Side-chain swaps in a minibinder against a bacterial dehydratase

The starting design is an 89-residue minibinder with four helices and a short strand, set against a putative bacterial pterin-4-alpha-carbinolamine dehydratase. All structures and binding changes described here come from computation, and none has been measured in the laboratory.

Target sequence: MPEAEASVRISAVPGWLLEEGGGGIRREFRFRNFADAIGFAVRVGGIAEIEGHHPDLSVGWGYCTVRFRTHAVRGLHENDFIMAAKVDRLLP

Starting design: QFDDFDDDDLNPNAEHHEPTITSEVMRKAIRLARKETGSDDPELGEAYLMRALALQLLEEHLDDPAFVKALSRIIRRQKKKIKKLKAKQ

Modelled complex:
């Protein structure tokens, strides 16, 4: 995906950051404690399995960082932004 | 501002190795959870997935008492939840 197109699409998913070089998108989600962060990661994993597109996840004390990219196109694809929007819907 | 921590999450050590859940780790946990669930009950499946993932992360962080405590608590809670959900079937 061209970098100019990625810049337009990122505005449709507020809170997600476009990575340097356009290689991926990521967002850090905040929670009260570690257990809630792990619970969120589990829900993201469930959606990812249904949709067939898995993120990279990092879980820390009160946060979960979700990163999407598409290896087949060496960067970003429309599905990365679709998945980001689906992950955002997990928030209360 | 993503550097705020809850008091429950405070760790006396300044350095921490964060648990990482790769797609490989997540897919393995999902496969195991599907086997153990044995049904299409989404609530039961989620509880098994939470347990399977916590067990995998525990193996990676056995030398970190804060993570051992947190992950063990998660595993224990999911065991109780699974027992309750199976009694409803």
């Amino acid at each position: 995906m061209p970098e100019a197109e990625a810049s337009v699409r990122i505005s449709a998913v507020p809170g997600w950051l476009l990575e340097e070089g356009g290689g991926g998108i990521r967002r850090e989600f905040r929670f009260r404690n570690f257990a809630d962060a792990i619970g969120f990661a589990v829900r993201v994993g469930g959606i990812a399995e249904i949709e067939g597109h898995h993120p990279d996840l990092s879980v820390g004390w009160g946060y979960c960082t979700v990163r999407f990219r598409t290896h087949a196109v060496r960067g970003l694809h429309e599905n990365d932004f679709i998945m980001a929007a689906k992950v955002d819907r997990l928030l209360p | 501002q993503f550097d705020d921590f809850d008091d429950d999450d405070l760790n006396p050590n300044a350095e921490h190795h964060e648990p990482t859940i790769t797609s490989e780790v997540m897919r393995k946990a999902i496969r195991l959870a599907r086997k153990e669930t044995g049904s299409d009950d989404p609530e039961l499946g989620e509880a098994y997935l939470m347990r399977a993932l916590a067990l995998q992360l525990l193996e990676e962080h056995l030398d970190d008492p804060a993570f051992v405590k947190a992950l063990s608590r998660i595993i224990r809670r999911q065991k109780k939840k699974i027992k309750k959900l199976k009694a409803k079937q």

The binder's strand lies along a target strand, with backbone hydrogen bonds from binder Pro19 to target Val59 and from binder Ile21 to target Leu57. Just before it, binder Glu18 hydrogen-bonds to target Tyr63. The second helix rests on target His54, Gly45 and Glu49, the last of which forms a salt bridge with binder Arg34. The third and fourth helices cover a largely nonpolar surface that includes target Phe34, Ile38, Val42 and Trp61. In the first helix, binder Asp6 pairs with target Arg32.

1. With S23P, the binder is predicted to bind the target much more tightly. Binder Ser23, at the beginning of the second helix, touches only target His54, whereas proline reaches Pro55 and Asp56 as well. Binder Met26 also comes to lie against His54. Proline is well tolerated in the first turn of a helix, and its ring plausibly both steadies the backbone and offers a compact surface to this stretch of the target. The design becomes the running best.

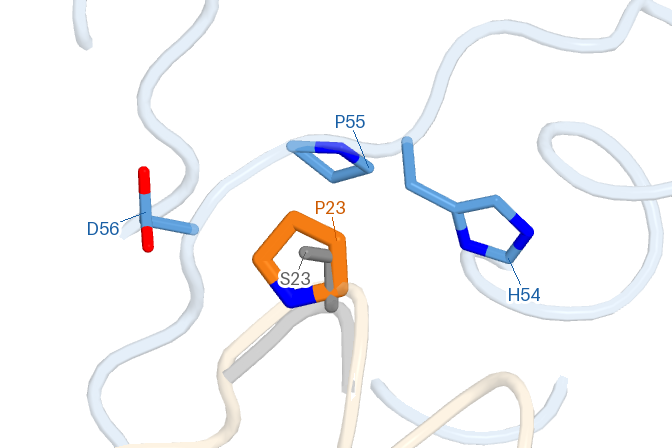
S23P beside target His54, Pro55 and Asp56, with the old side chain in gray, the new one in orange and the target's residues in blue. Throughout, dashed lines are the polar contacts of just the one model drawn; some don't hold up in repeat predictions, and the text doesn't count them.

2. Taken on its own, L71A is predicted to disfavor binding strongly. Binder Leu71, in the fourth helix, sits against target Phe34, which alanine can only graze. The binder's Leu57 gains contact with that ring, but the backbone hydrogen bond from binder Pro19 to target Val59 is lost. Shortening the side chain probably leaves a gap whose effects spread to the strand pairing. Leu71 stays.

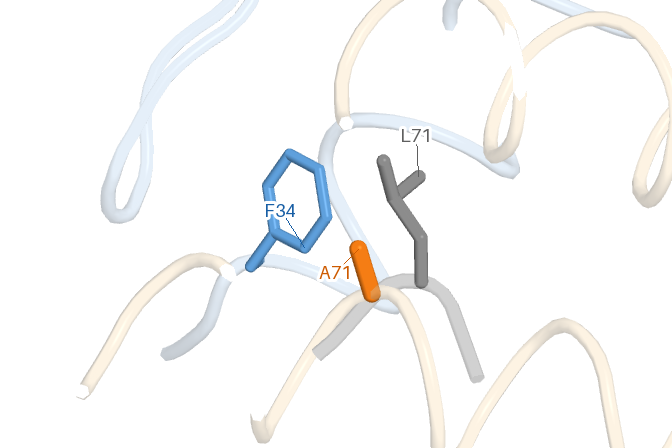
L71A beside target Phe34.

3. For M26Y, the prediction is much worse binding. Binder Met26, in the second helix, lies against target Gly45 and His54. The tyrosine design cannot be placed reliably on the target, so its contacts are unknown. Glycine lets a neighboring helix approach closely, and a flexible methionine may fit that space where a rigid ring does not. The swap is dropped.

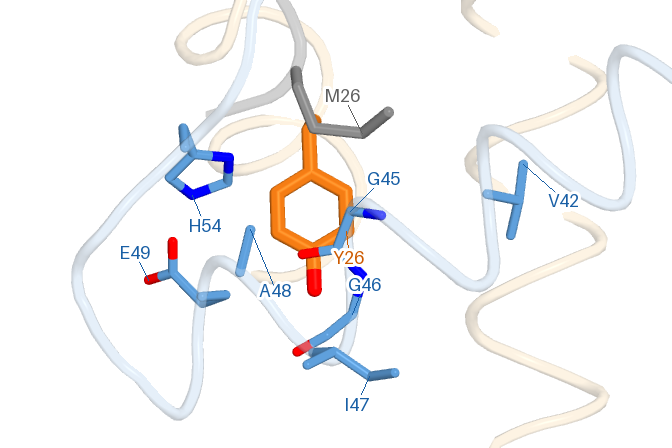
M26Y, laid onto the earlier design's pose, with target Gly45, Glu49, His54 and nearby residues.

4. With T20Q, the binder is expected to hold the target more tightly. Binder Thr20, in the strand, only brushes target Leu57 and Ser58. The longer glutamine lies against Ser58 and hydrogen-bonds to it. Its amide is a natural partner for a serine, and probably adds a side-chain link to strands already joined through their backbones. This design, carrying S23P and T20Q, is now the running best.

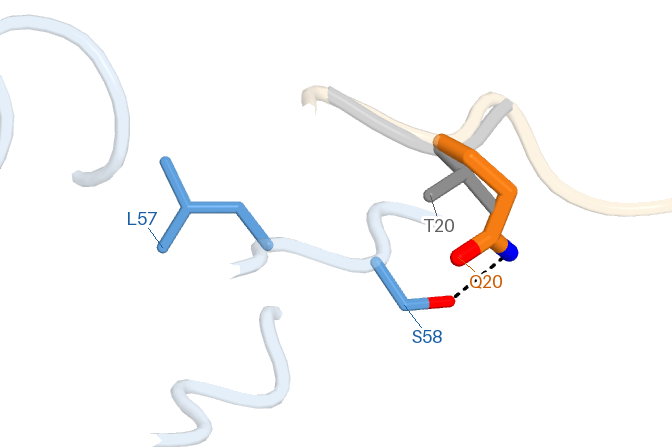
T20Q beside target Leu57 and Ser58.

5. Taken together, R27Y and F67W strongly disfavor binding in the model. In the running best, binder Arg27 rests on target His54, and binder Phe67 contacts target Phe34 and Trp61. No dependable arrangement emerges for the new complex. Either bulky ring could crowd its site, but the loss cannot be assigned to one of them, and neither is kept.

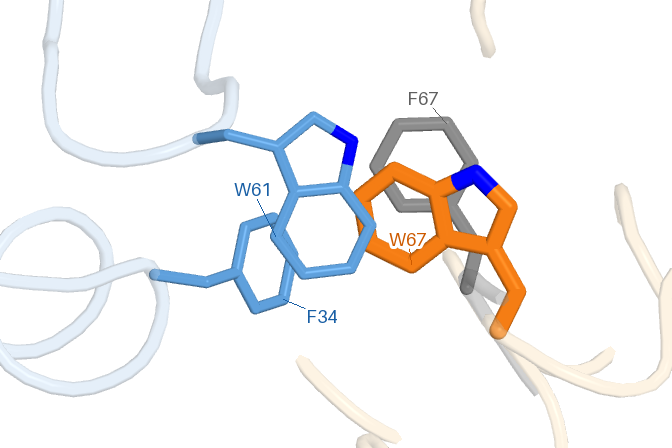
F67W, laid onto the earlier design's pose, with target Phe34 and Trp61.

6. For P23L with E46F, much weaker binding is predicted. The first swap removes the proline that meets target His54, Pro55 and Asp56. The second replaces binder Glu46, in the third helix, which lies just within reach of target Val42 and Arg43. The position of the resulting binder is uncertain. Giving up the proline is a reasonable suspect in view of design 1, although the phenylalanine could equally be responsible. Both are discarded.

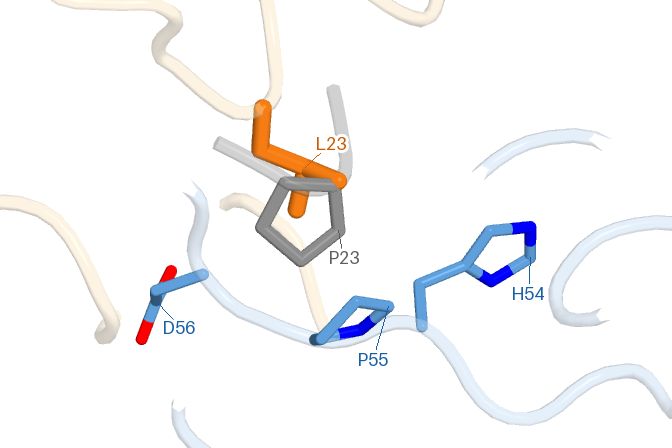
P23L beside target His54, Pro55 and Asp56.

7. With L71F, the modelled binder holds the target far less tightly. The phenylalanine keeps the leucine's contact with target Phe34 and extends to Ile38, but binder Pro19 loses its own contact with Phe34. Since alanine also fares badly here, the site seems to need a side chain of about leucine's size and shape, and touching more of the target does not make up for a poorer fit. The running best is unchanged.

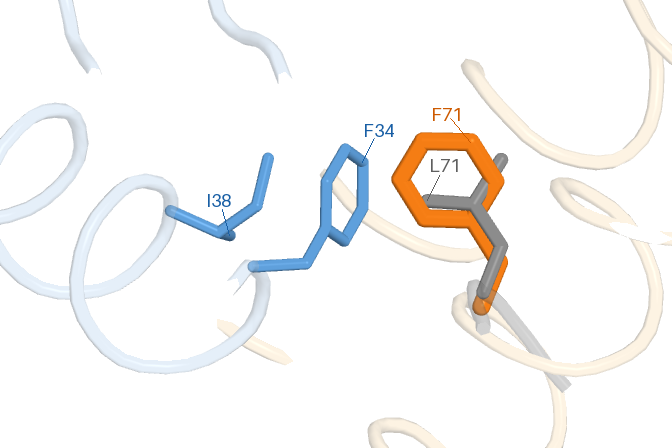
L71F beside target Phe34 and Ile38.

8. On its own, I21E is computed to be highly unfavorable for binding. Binder Ile21 both hydrogen-bonds to the backbone of target Leu57 and leans on that residue. With glutamate, the model finds no trustworthy placement. A charge is costly to bury in nonpolar surroundings, and glutamate is also less inclined than isoleucine to form a strand, so the loss may reflect both chemistry and shape. The swap is not retained.

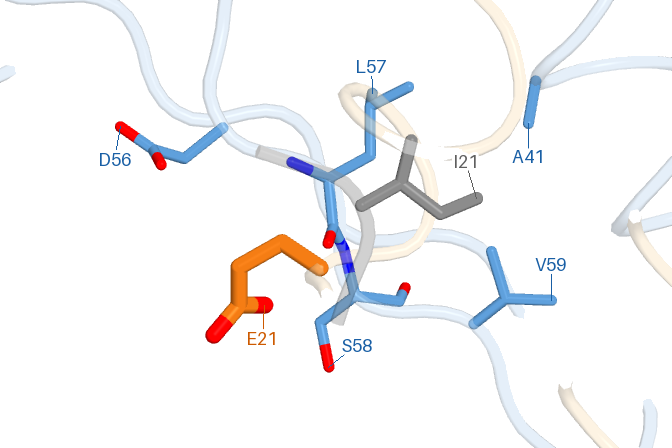
I21E, laid onto the earlier design's pose, with target Ala41 and Asp56 through Val59.

9. The forecast for L57Y is much worse binding. This is the binder's own Leu57, in the third helix, which makes only a glancing contact with target Ile38. The tyrosine design has no well-defined position, and so slight an original contact does not explain the result. The ring may be too large for the edge of the interface, or may disturb the binder's own packing. Leucine remains.

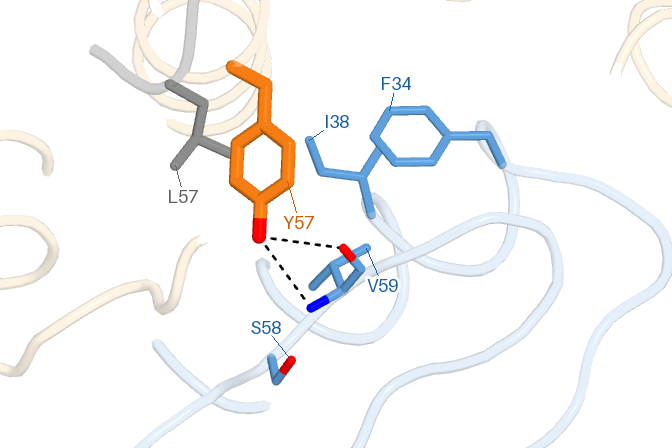
Binder swap L57Y near target Phe34, Ile38, Ser58 and Val59.

10. With I30P, the binder is predicted to bind far more weakly. Binder Ile30 lies against target Glu49, and the proline design yields no reliable complex. Unlike position 23, this position is well inside the second helix, where proline cannot donate the backbone hydrogen bond that the helix needs. It probably distorts the segment that also carries binder Met26, Arg27 and Arg34. The design is set aside.

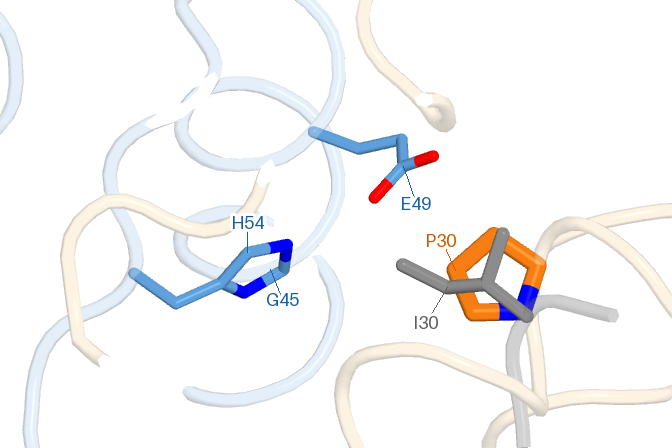
I30P, laid onto the earlier design's pose, with target Gly45, Glu49 and His54.

11. Taken alone, I21L is expected to disfavor binding sharply. The model again cannot settle the binder on the target once the isoleucine beside target Leu57 is gone. Leucine has the same size and a similar nonpolar character, so the charge in design 8 cannot be the whole explanation at this position. Isoleucine branches next to the backbone, a shape that suits strands and that both leucine and glutamate lack, and this may be what the site requires. Ile21 stays.

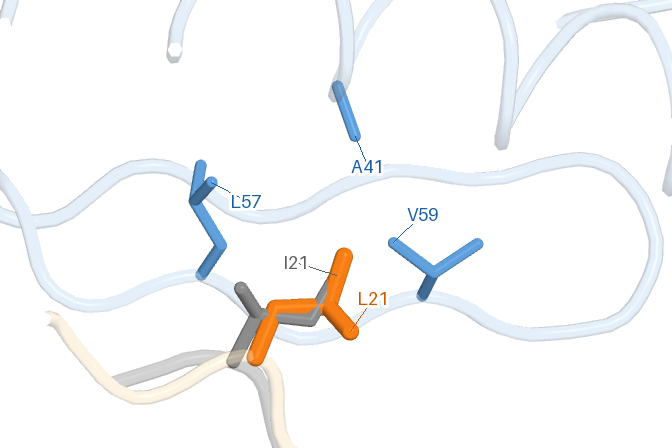
I21L beside target Ala41, Leu57 and Val59.

12. For E46N, the computed outcome is much poorer binding. Binder Glu46 has only marginal contact with target Val42 and Arg43, yet the asparagine design cannot be positioned with confidence. The contacts do not account for this. Glutamate may contribute a longer-range attraction to Arg43, or support its helix better than asparagine does. The result also cautions against blaming P23L alone for design 6, which likewise lacks Glu46. The swap is dropped.

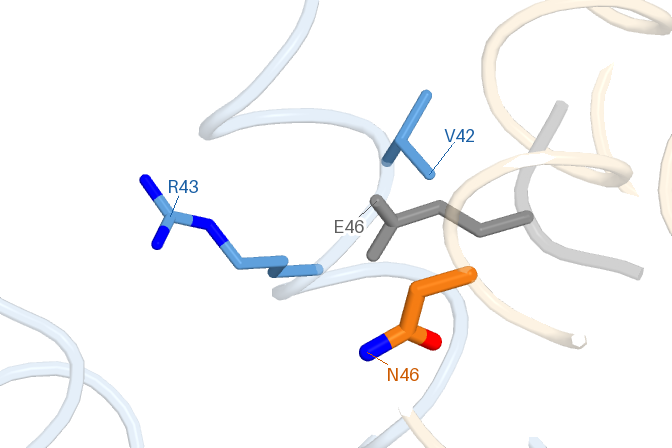
E46N beside target Val42 and Arg43.

13. With P19L and K83A, the binder is predicted to bind more tightly. In the strand, binder Leu19 keeps the proline's contact with target Phe34 and its backbone hydrogen bond to Val59. Position 83, in the fourth helix, has no lasting contact with the target as either lysine or alanine. Elsewhere, binder His17 gains contact with target Trp61 while binder Ala70 loses it. Leucine may suit a strand better than proline, and alanine may stabilize the helix, but neither swap is tested alone. Both join S23P and T20Q in the running best.

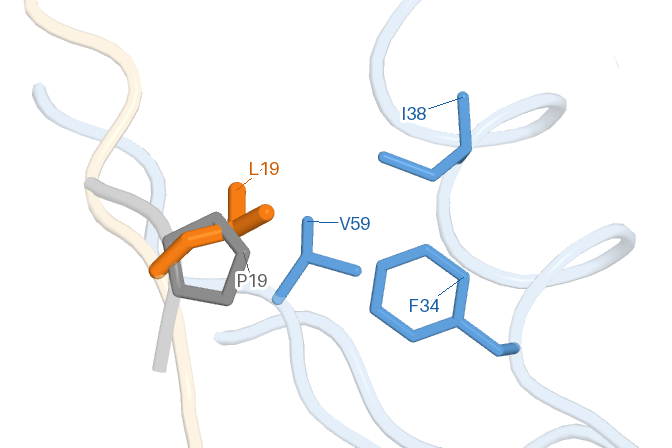
P19L beside target Phe34, Ile38 and Val59.

14. By itself, V25L appears binding-neutral in the model. Binder position 25 belongs to the second helix, but neither valine nor leucine makes a persistent contact with the target. A modest nonpolar change away from the interface seems to be readily absorbed. Valine is kept.

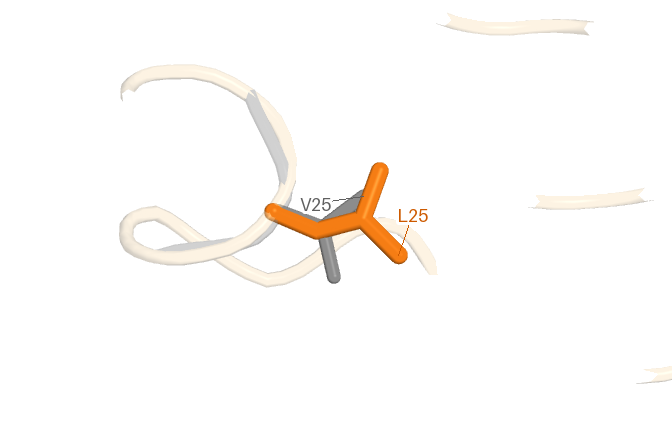
V25L, with no target residue close enough to be drawn.

15. For R27T, the prediction is essentially no change in binding. Threonine rests on target His54 as binder Arg27 does, which suggests that this contact needs neither the arginine's length nor its charge. That tolerance does not necessarily extend to the tyrosine of design 5. The running best retains Arg27.

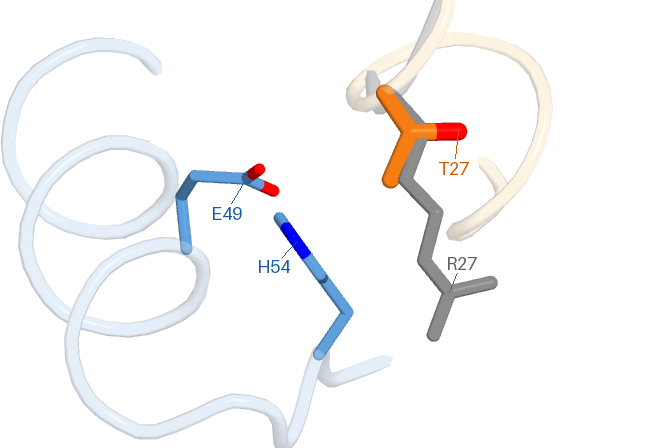
R27T beside target Glu49 and His54.

16. With R34K, the binder is expected to bind about as tightly as before. Binder Arg34 forms a salt bridge with target Glu49, whereas lysine scarcely reaches it. The bridge may therefore contribute little, or a nearby positive charge may be enough. The swap is not carried forward.

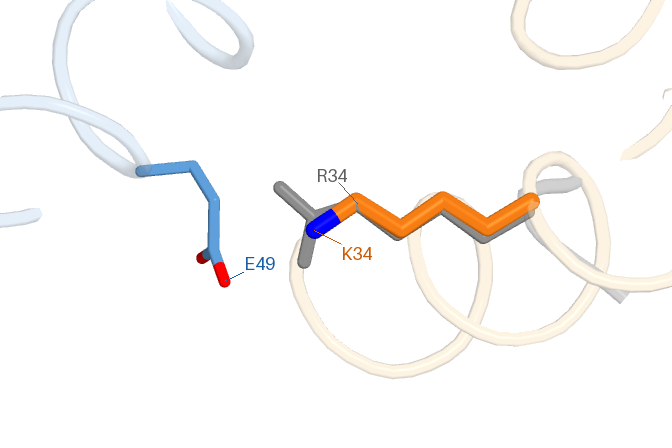
R34K beside target Glu49.

17. Taken together, D9N and F67Y are predicted to leave binding about the same. Binder Asp9, in the first helix, has a faint contact with target Asn33 that asparagine does not maintain. Binder Tyr67 preserves the phenylalanine's contacts with target Phe34 and Trp61 and adds a hydrogen bond to Trp61. Binder Glu18 gains contact with target Ser58, and binder Ala70 replaces His17 against Trp61. The new hydrogen bond brings no net gain in this pair, although opposing effects of the swaps cannot be excluded. Neither is kept.

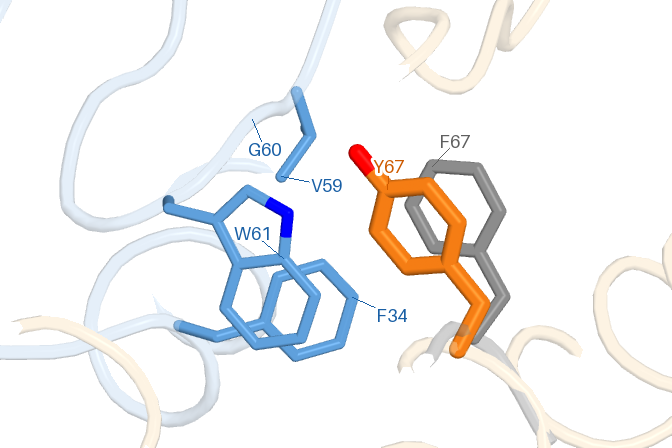
F67Y beside target Phe34, Val59, Gly60 and Trp61.

The best design overall is design 13, which carries P19L, T20Q, S23P and K83A. Its interface is modelled with confidence, and it is predicted to bind far better than the starting design.

Final design: QFDDFDDDDLNPNAEHHELQITPEVMRKAIRLARKETGSDDPELGEAYLMRALALQLLEEHLDDPAFVKALSRIIRRQKKKIAKLKAKQ

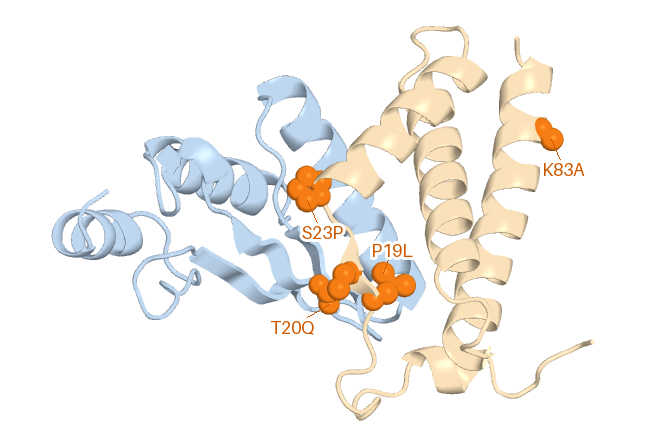
The whole final complex, with the target in pale blue, the binder in pale orange and the side chains that differ from the start as orange spheres.

Against this target, the predictions favor a binder strand paired through its backbone with target Leu57 and Val59. That strand is best served by isoleucine at binder position 21 and by glutamine at 20, which reaches target Ser58. Leucine at 19 is supported only in combination with K83A. In the second helix, the predictions favor proline at 23, against target His54 to Asp56, and a slender methionine at 26, against Gly45 and His54. The nonpolar surface around target Phe34, Ile38 and Trp61 calls for close fit, with leucine at binder position 71 and phenylalanine, or possibly tyrosine, at 67. Binder Leu49, Met50 and Ile74 also cover the target's helix, though they are never varied.

Binder positions 25, 27 and 34 accept leucine, threonine and lysine, respectively, with little predicted effect. The changes to avoid are proline within the second helix at 30, aromatic rings at 26, 57 or 71, alanine at 71, and even a conservative replacement of Ile21. The predictions also favor keeping binder Glu46 and Leu57, which shows that a residue with little direct contact is not necessarily free to change.